Scientist: The target is the phage gp6-like head-tail connector protein from Bacillota, with this sequence: MPGMTLLDKVKLHLRIDGSGDDVLLASLVSAAKQYLLNAGVREPNVEEEGNGKLSLYELAVSLYVGMIYDGDEKSKLDRAMTAIILQLKDYSGGDESA

The starting nanobody, numbered sequentially along its chain, is: QVQLQESGGGLVQAGGSLRLSCAASGTISSFILMGWYRQAPGKERELVASIISAGDTNYADSVKGRFTISRDNAKNTVYLQMNSLKPEDTAVYYCAVHEGGRRLRDDGFAYWGQGTQVTVSS

The two are predicted to dock like this:
Amino acid sequence: MPGMTLLDKVKLHLRIDGSGDDVLLASLVSAAKQYLLNAGVREPNVEEEGNGKLSLYELAVSLYVGMIYDGDEKSKLDRAMTAIILQLKDYSGGDESA
Amino acid sequence: QVQLQESGGGLVQAGGSLRLSCAASGTISSFILMGWYRQAPGKERELVASIISAGDTNYADSVKGRFTISRDNAKNTVYLQMNSLKPEDTAVYYCAVHEGGRRLRDDGFAYWGQGTQVTVSS
Repeated sequence: MPGMTLLDKVKLHLRIDGSGDDVLLASLVSAAKQYLLNAGVREPNVEEEGNGKLSLYELAVSLYVGMIYDGDEKSKLDRAMTAIILQLKDYSGGDESA
Repeated sequence: QVQLQESGGGLVQAGGSLRLSCAASGTISSFILMGWYRQAPGKERELVASIISAGDTNYADSVKGRFTISRDNAKNTVYLQMNSLKPEDTAVYYCAVHEGGRRLRDDGFAYWGQGTQVTVSS
């Protein structure tokens, strides 16, 4: 199903209009992906869209980017992010790293 | 506390090349990203290139394929190689570093250089 890019979804989540910060936000999305990968969560394939894993991953990316871009309170973000990461690991069950 | 010093600006003819350097004094080992901004007279500052701590880079569409950001960790220095320069690239170029705790939405980079002028004549 065609849809918005990850960057577009992050911008929607953070209520960012226009494209003036697109380079900055793309860099923060890259940092978010690296953060999640280091925590054991890889970016889902497009085929994983239908089971909710992709949507949850996109939320995780948006929360990480928002922490840095908007300066959100770290303690609140840490608890939400921890819960999301644990749930994302459950989707994989036996993650088949490439 | 970190101080940033840009160098390498100057006057160049269209089609030419320049390499900007941004030397940091002090420790920036905990940065999330570093970037090069530019600001032409009467225009808003725009981020043209960025590099995150893991090494990934991003570019504004207006400079893709012409500009390359890189860094030398040993020298604590970030570079912007600018090729195929156009008059539209004329601006003051600033190096900026983000460490956590400040809002980027409000242009809240923790550290900024004083800028280096790049002028591209037609």

The structures and binding effects here are computed estimates that only experiments could confirm.

Is H to Y at position 98 predicted to improve on the starting design?

Colleague: Yes, it is a predicted improvement. In CDR3, H98 only grazes the target's I68, whereas Y98 rests against it. The larger ring probably covers that hydrophobic side chain better. This variant becomes the baseline.

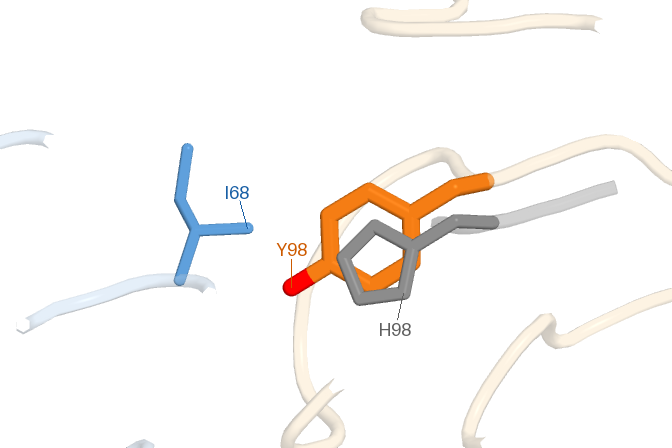
H to Y at position 98 beside target I68, with the old side chain gray, the new one orange and target residues blue. In every panel, a dashed line is a polar contact in that particular model; the discussion ignores those that don't recur across predictions.

Scientist: Would S to M at position 50, Y to M at 98, R to K at 103 and L to W at 104 make the binder better?

Colleague: Probably not; it looks far worse. In the baseline, CDR2's S50 hydrogen-bonds to target S27, while CDR3's Y98, R103 and L104 engage target I68, D70 and a hydrophobic patch including L24 and L28. The variant has no reliable pose, and no single replacement can be blamed.

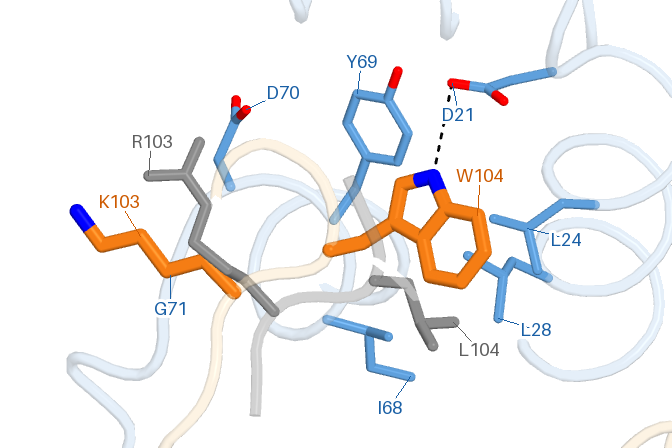
L to W at position 104 and R to K at 103, near target L24, L28, Y69 and D70.

Scientist: Rate Y to K at position 98 as positive, negative or null for affinity.

Colleague: Strongly negative, most likely. The ring that covers target I68 is gone, and the binder cannot be placed with confidence. A flexible, charged lysine is presumably a poor partner for isoleucine.

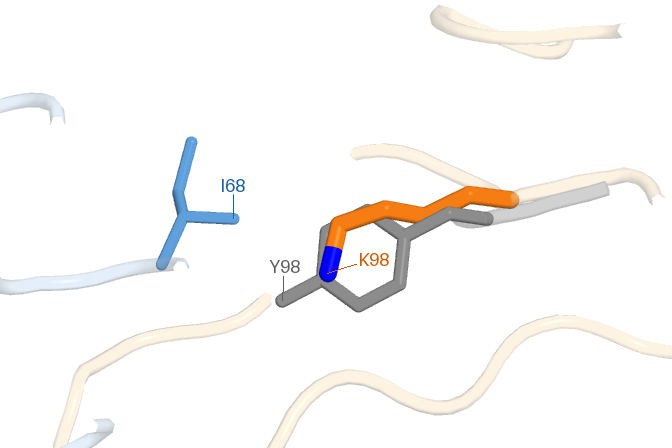
Y to K at position 98, laid onto the earlier pose beside target I68.

Scientist: Is Y to T at position 98, with L to N at 104, predicted to beat the baseline?

Colleague: No, it is a predicted step backward, with an uncertain pose. Both original residues lie against target I68, and L104 also meets target L24, L28 and Y69. Smaller polar side chains plausibly cover this surface poorly, though their effects cannot be separated.

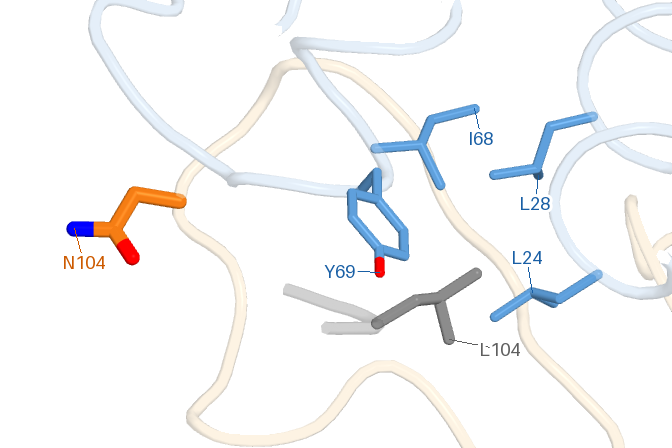
L to N at position 104, laid onto the earlier pose near target L24, L28, I68 and Y69.

Scientist: Would S to T at position 50 and R to T at 102 help?

Colleague: Probably, yes. T50 keeps the hydrogen bond to target S27 and adds packing against it, as its extra methyl group would allow. Position 102 in CDR3 only brushes target I68 either way. The visible gain is at 50, but either replacement could contribute, and both enter the baseline.

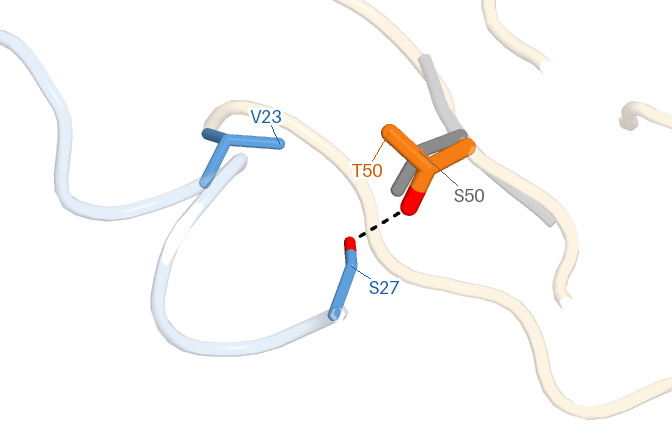
S to T at position 50, near target V23 and S27.

Scientist: How would you rate L to F at position 104 for affinity?

Colleague: Strongly negative, most likely. F104 keeps target L24 and Y69, but loses L28 and both the packing and the backbone hydrogen bond with I68. The binder's L33, I52 and F109 lose contacts too. The ring may be too bulky to let its neighbors settle.

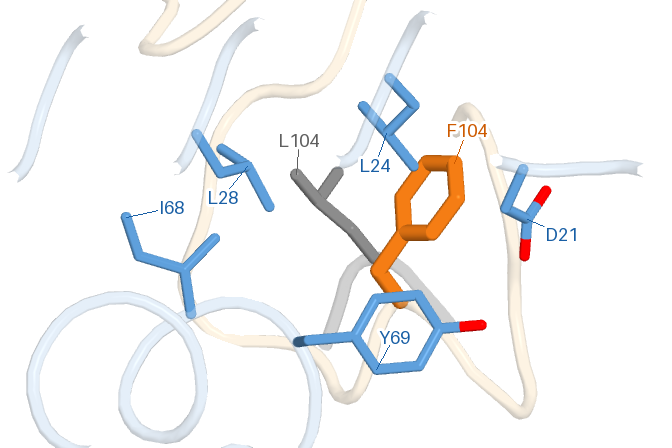
L to F at position 104, among target L24, L28, I68 and Y69.

Scientist: Is R to N at position 105 expected to be an improvement?

Colleague: No, the prediction is a large step backward. R105 in CDR3 forms a salt bridge with target D70, hydrogen-bonds to the backbones of target L14 and Y69, and leans on Y69. Asparagine lacks its reach and charge, which may be why no dependable pose emerges.

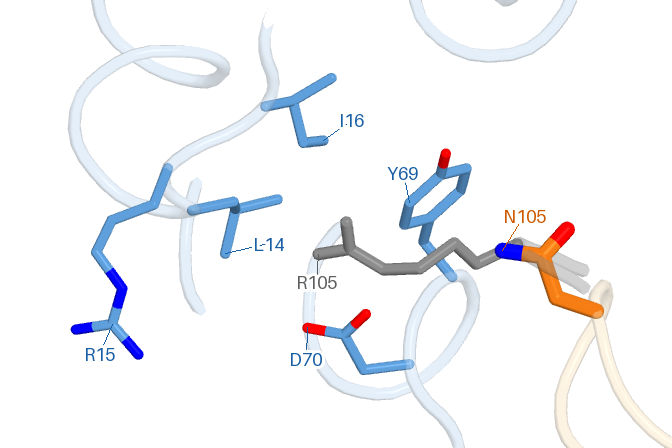
R to N at position 105, near target L14, Y69 and D70.

Scientist: Would D to K at position 56 make the binder better?

Colleague: Probably not; it looks far worse. D56 in CDR2 lightly touches target S30. With K56 the binder sits differently, and the lysine meets target Q87 and Y91 and forms a salt bridge with D90. That bridge belongs to another pose, so it adds nothing to the existing interface.

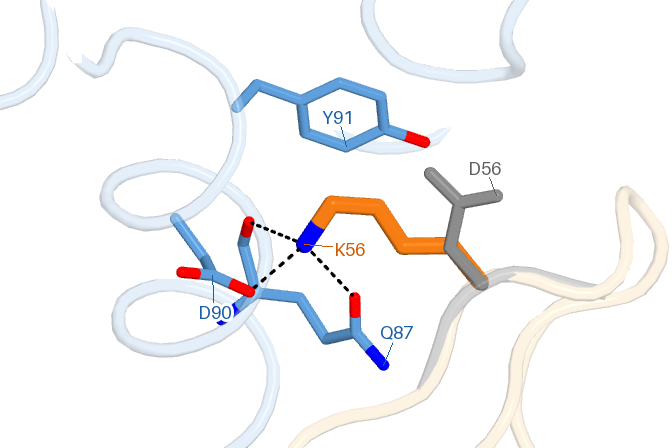
D to K at position 56, with the old binder laid onto the new pose near target Q87, D90 and Y91.

Scientist: Is L to I at position 33 positive, negative or null for affinity?

Colleague: Null, most likely. This CDR1 residue keeps target L28 and trades L24 for S27. The two side chains match in size and are both hydrophobic, so the exchange seems even. L33 stays.

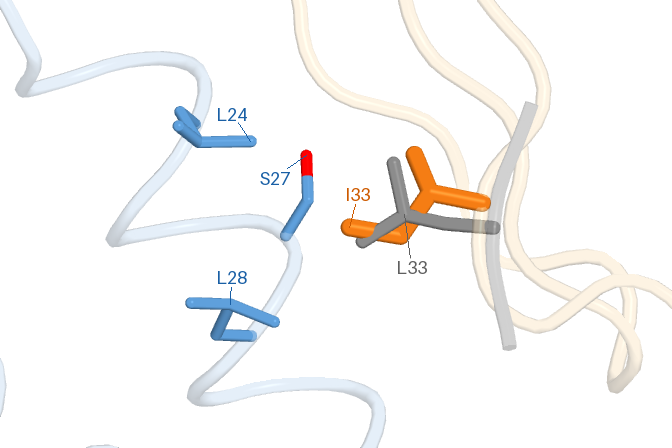
L to I at position 33, beside target L24, S27 and L28.

Scientist: Does R to I at position 103 improve on the baseline in the predictions?

Colleague: No, it is predicted to fall far behind. R103 lies against target D70, whereas I103 meets target M67 and I68 in a shifted pose. The binder's L33 and L104 lose target L24, and its I32 loses I68. A positive side chain near D70 may help hold the binder in register.

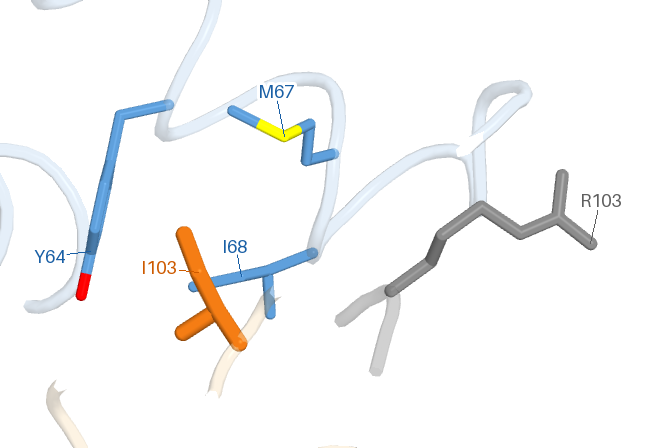
R to I at position 103, with the old binder laid onto the new pose near target Y64, M67 and I68.

Scientist: Would I to F at position 52 help?

Colleague: Probably not; it looks worse. I52 in CDR2 sits on target S27, S30 and A31. F52 keeps only A31 and reaches L28 and I68, while the binder's L33 and L104 lose L28 and its A54 loses Q34. The ring seems to displace its neighbors' contacts.

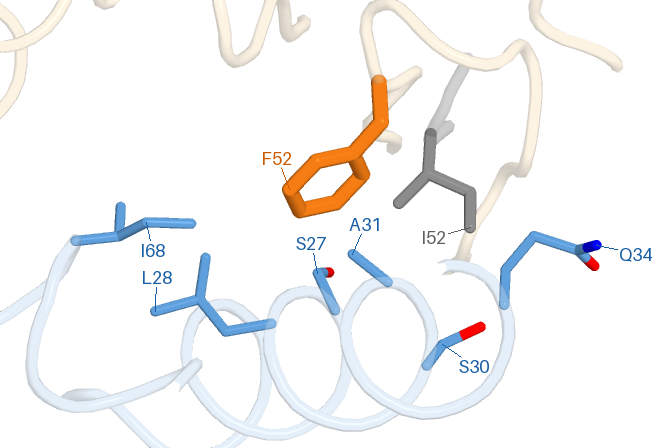
I to F at position 52, near target S27, L28, S30, A31 and I68.

Scientist: Rate T to I at position 50, I to L at 52, A to P at 54 and Y to L at 98 together.

Colleague: Strongly negative for affinity, most likely. I50 has no hydroxyl to bond with target S27, and L52 trades target S27 and S30 for Y64. P54 lets go of target Q34, and L98 hardly reaches target I68. Any of these losses could matter.

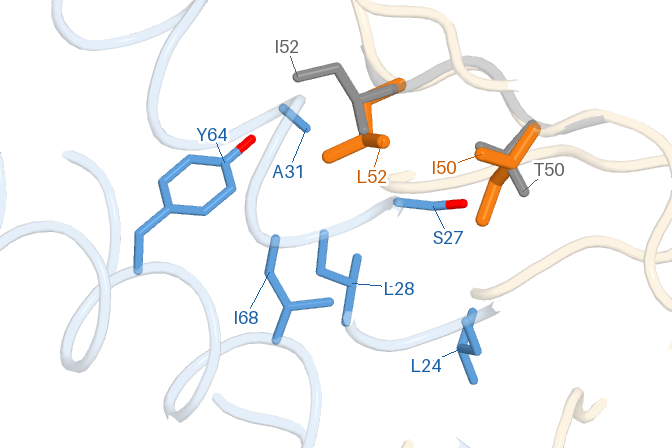
I to L at position 52 and T to I at 50, with the old binder laid onto the new pose near target S27, A31 and Y64.

Scientist: Is I to W at position 32, with L to I at 33, a predicted improvement?

Colleague: No, they are predicted to be roughly equal to the baseline. In CDR1, W32 makes no lasting contact, but the neighboring F31 takes over packing on target I68, perhaps compensating. I33 retains target L28 and loses L24. Neither replacement is kept.

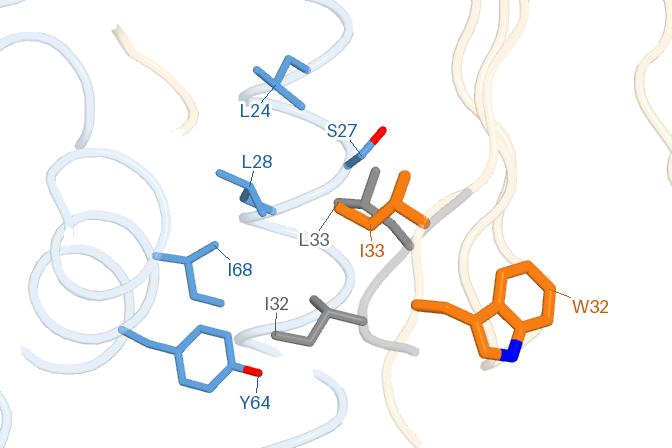
L to I at position 33 and I to W at 32, near target L28, Y64 and I68.

Scientist: Would N to D at position 58 make the binder better?

Colleague: Probably not; it looks worse. This CDR2 residue stays on target A26 and gains a hydrogen bond to S27. Elsewhere, the binder's R103 gains a salt bridge with target D70 and its I32 loses target I68. The contacts don't explain the decline, though partly burying a charge could be costly.

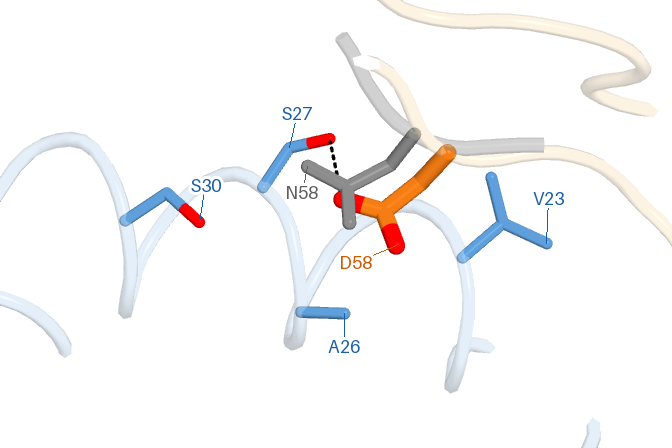
N to D at position 58, near target V23, A26 and S27.

Scientist: How does Y to F at position 59 rate for affinity?

Colleague: Null, most likely. Either ring in this CDR2 position only skims target V23, so the hydroxyl seems to matter little. The binder's L33 loses target L24 without evident cost. Y59 stays.

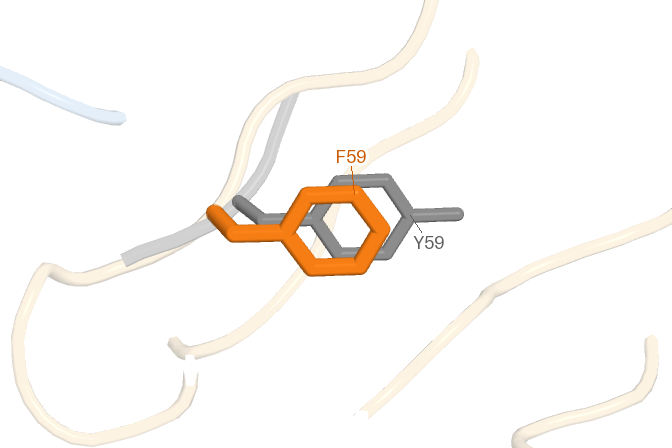
Y to F at position 59, with no target residue close enough to be drawn.

Scientist: Is G to F at position 100 predicted to beat the baseline?

Colleague: Yes, it is a predicted improvement. G100 in CDR3 has no stable contact, while F100 lies against target I68, K74 and L77. The binder's G101 gains a backbone hydrogen bond with target D72, and its R103 a salt bridge with D70. Covering fresh nonpolar surface apparently outweighs the binder's L33 losing target L24 and L28. F100 joins the baseline.

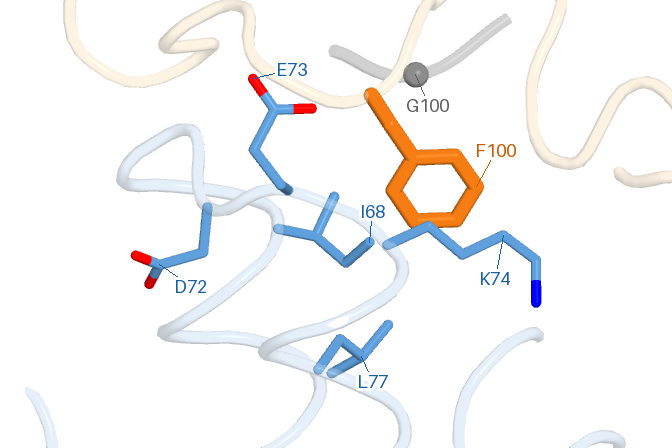
G to F at position 100, near target I68, D72, K74 and L77.

Scientist: Would I to L at position 32, N to V at 58, L to P at 104 and F to L at 109 help?

Colleague: Probably, yes. L32 settles on target A31, where I32 only grazed Y64 and I68. V58 gives up a hydrogen bond but covers target V23, A26 and S27. P104, which has no backbone NH to donate, loses the bond to target Y69 and the contacts with L24 and L28, yet rests on I68 and Y69. L109 in CDR3 keeps target L24. Better nonpolar fit may explain the gain, but the credit belongs to the group, and all four carry forward.

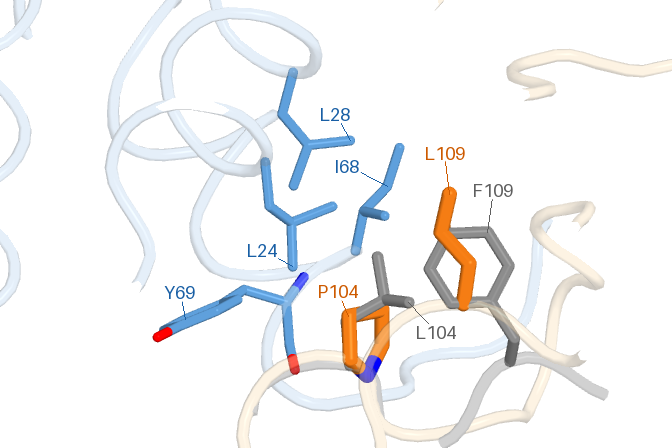
L to P at position 104 and F to L at 109, near target L24, L28, I68 and Y69.

Scientist: Rate R to I at position 105 for affinity.

Colleague: Negative, most likely. I105 touches target D21 and Y69, but loses the salt bridge to D70 and the backbone bond to Y69. The binder's R103 loses its bridge too. As with asparagine, a short, neutral side chain seems unable to stand in for arginine.

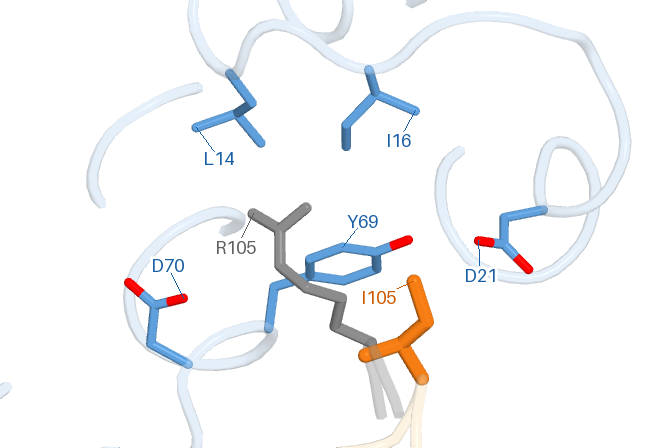
R to I at position 105, near target D21, Y69 and D70.

Scientist: Is R to K at position 103 expected to improve on the baseline?

Colleague: No, it is a predicted step backward. K103 still touches target D70, but without the salt bridge or the hydrogen bond to its backbone, and the binder's R105 also loses its bridge. Charge alone seems insufficient; arginine's broad guanidinium group can donate several hydrogen bonds at once.

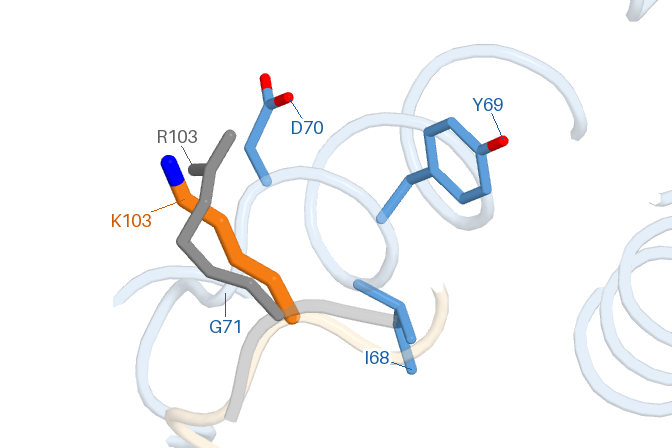
R to K at position 103, near target Y69, D70 and G71.

Scientist: Which design is best overall, and what does this target want from a binder?

Colleague: The best carries L32, T50, V58, Y98, F100, T102, P104 and L109. It is predicted to bind far better than the starting design, with a confidently modelled interface. Its sequence is: QVQLQESGGGLVQAGGSLRLSCAASGTISSFLLMGWYRQAPGKERELVATIISAGDTVYADSVKGRFTISRDNAKNTVYLQMNSLKPEDTAVYYCAVYEFGTRPRDDGLAYWGQGTQVTVSS

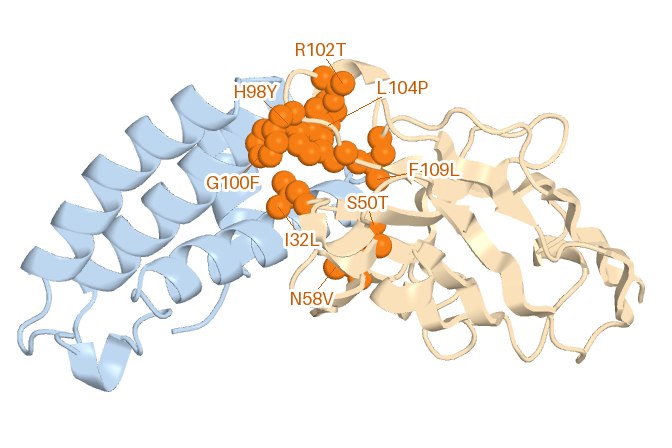
The final complex, with the target pale blue, the binder pale orange and side chains that differ from the start as orange spheres.

Colleague: The predictions favor aromatic rings at binder positions 98 and 100, covering target I68 and reaching K74 and L77. They favor arginine at both 103 and 105 to pair with target D70, and a modest nonpolar residue at 104, leucine or proline, against target Y69.

Along the target helix from V23 to Q34, they favor a small hydroxyl side chain at binder position 50 for target S27, and aliphatic residues at 32, 33, 47, 52, 54, 58 and 109, although several of these are never varied alone.

They disfavor phenylalanine at 52 or 104, lysine at 56 or 98, aspartate at 58, and giving up either arginine, even for lysine at 103. New contacts are expected to help most when they add to the existing pose and preserve the pairing with target D70.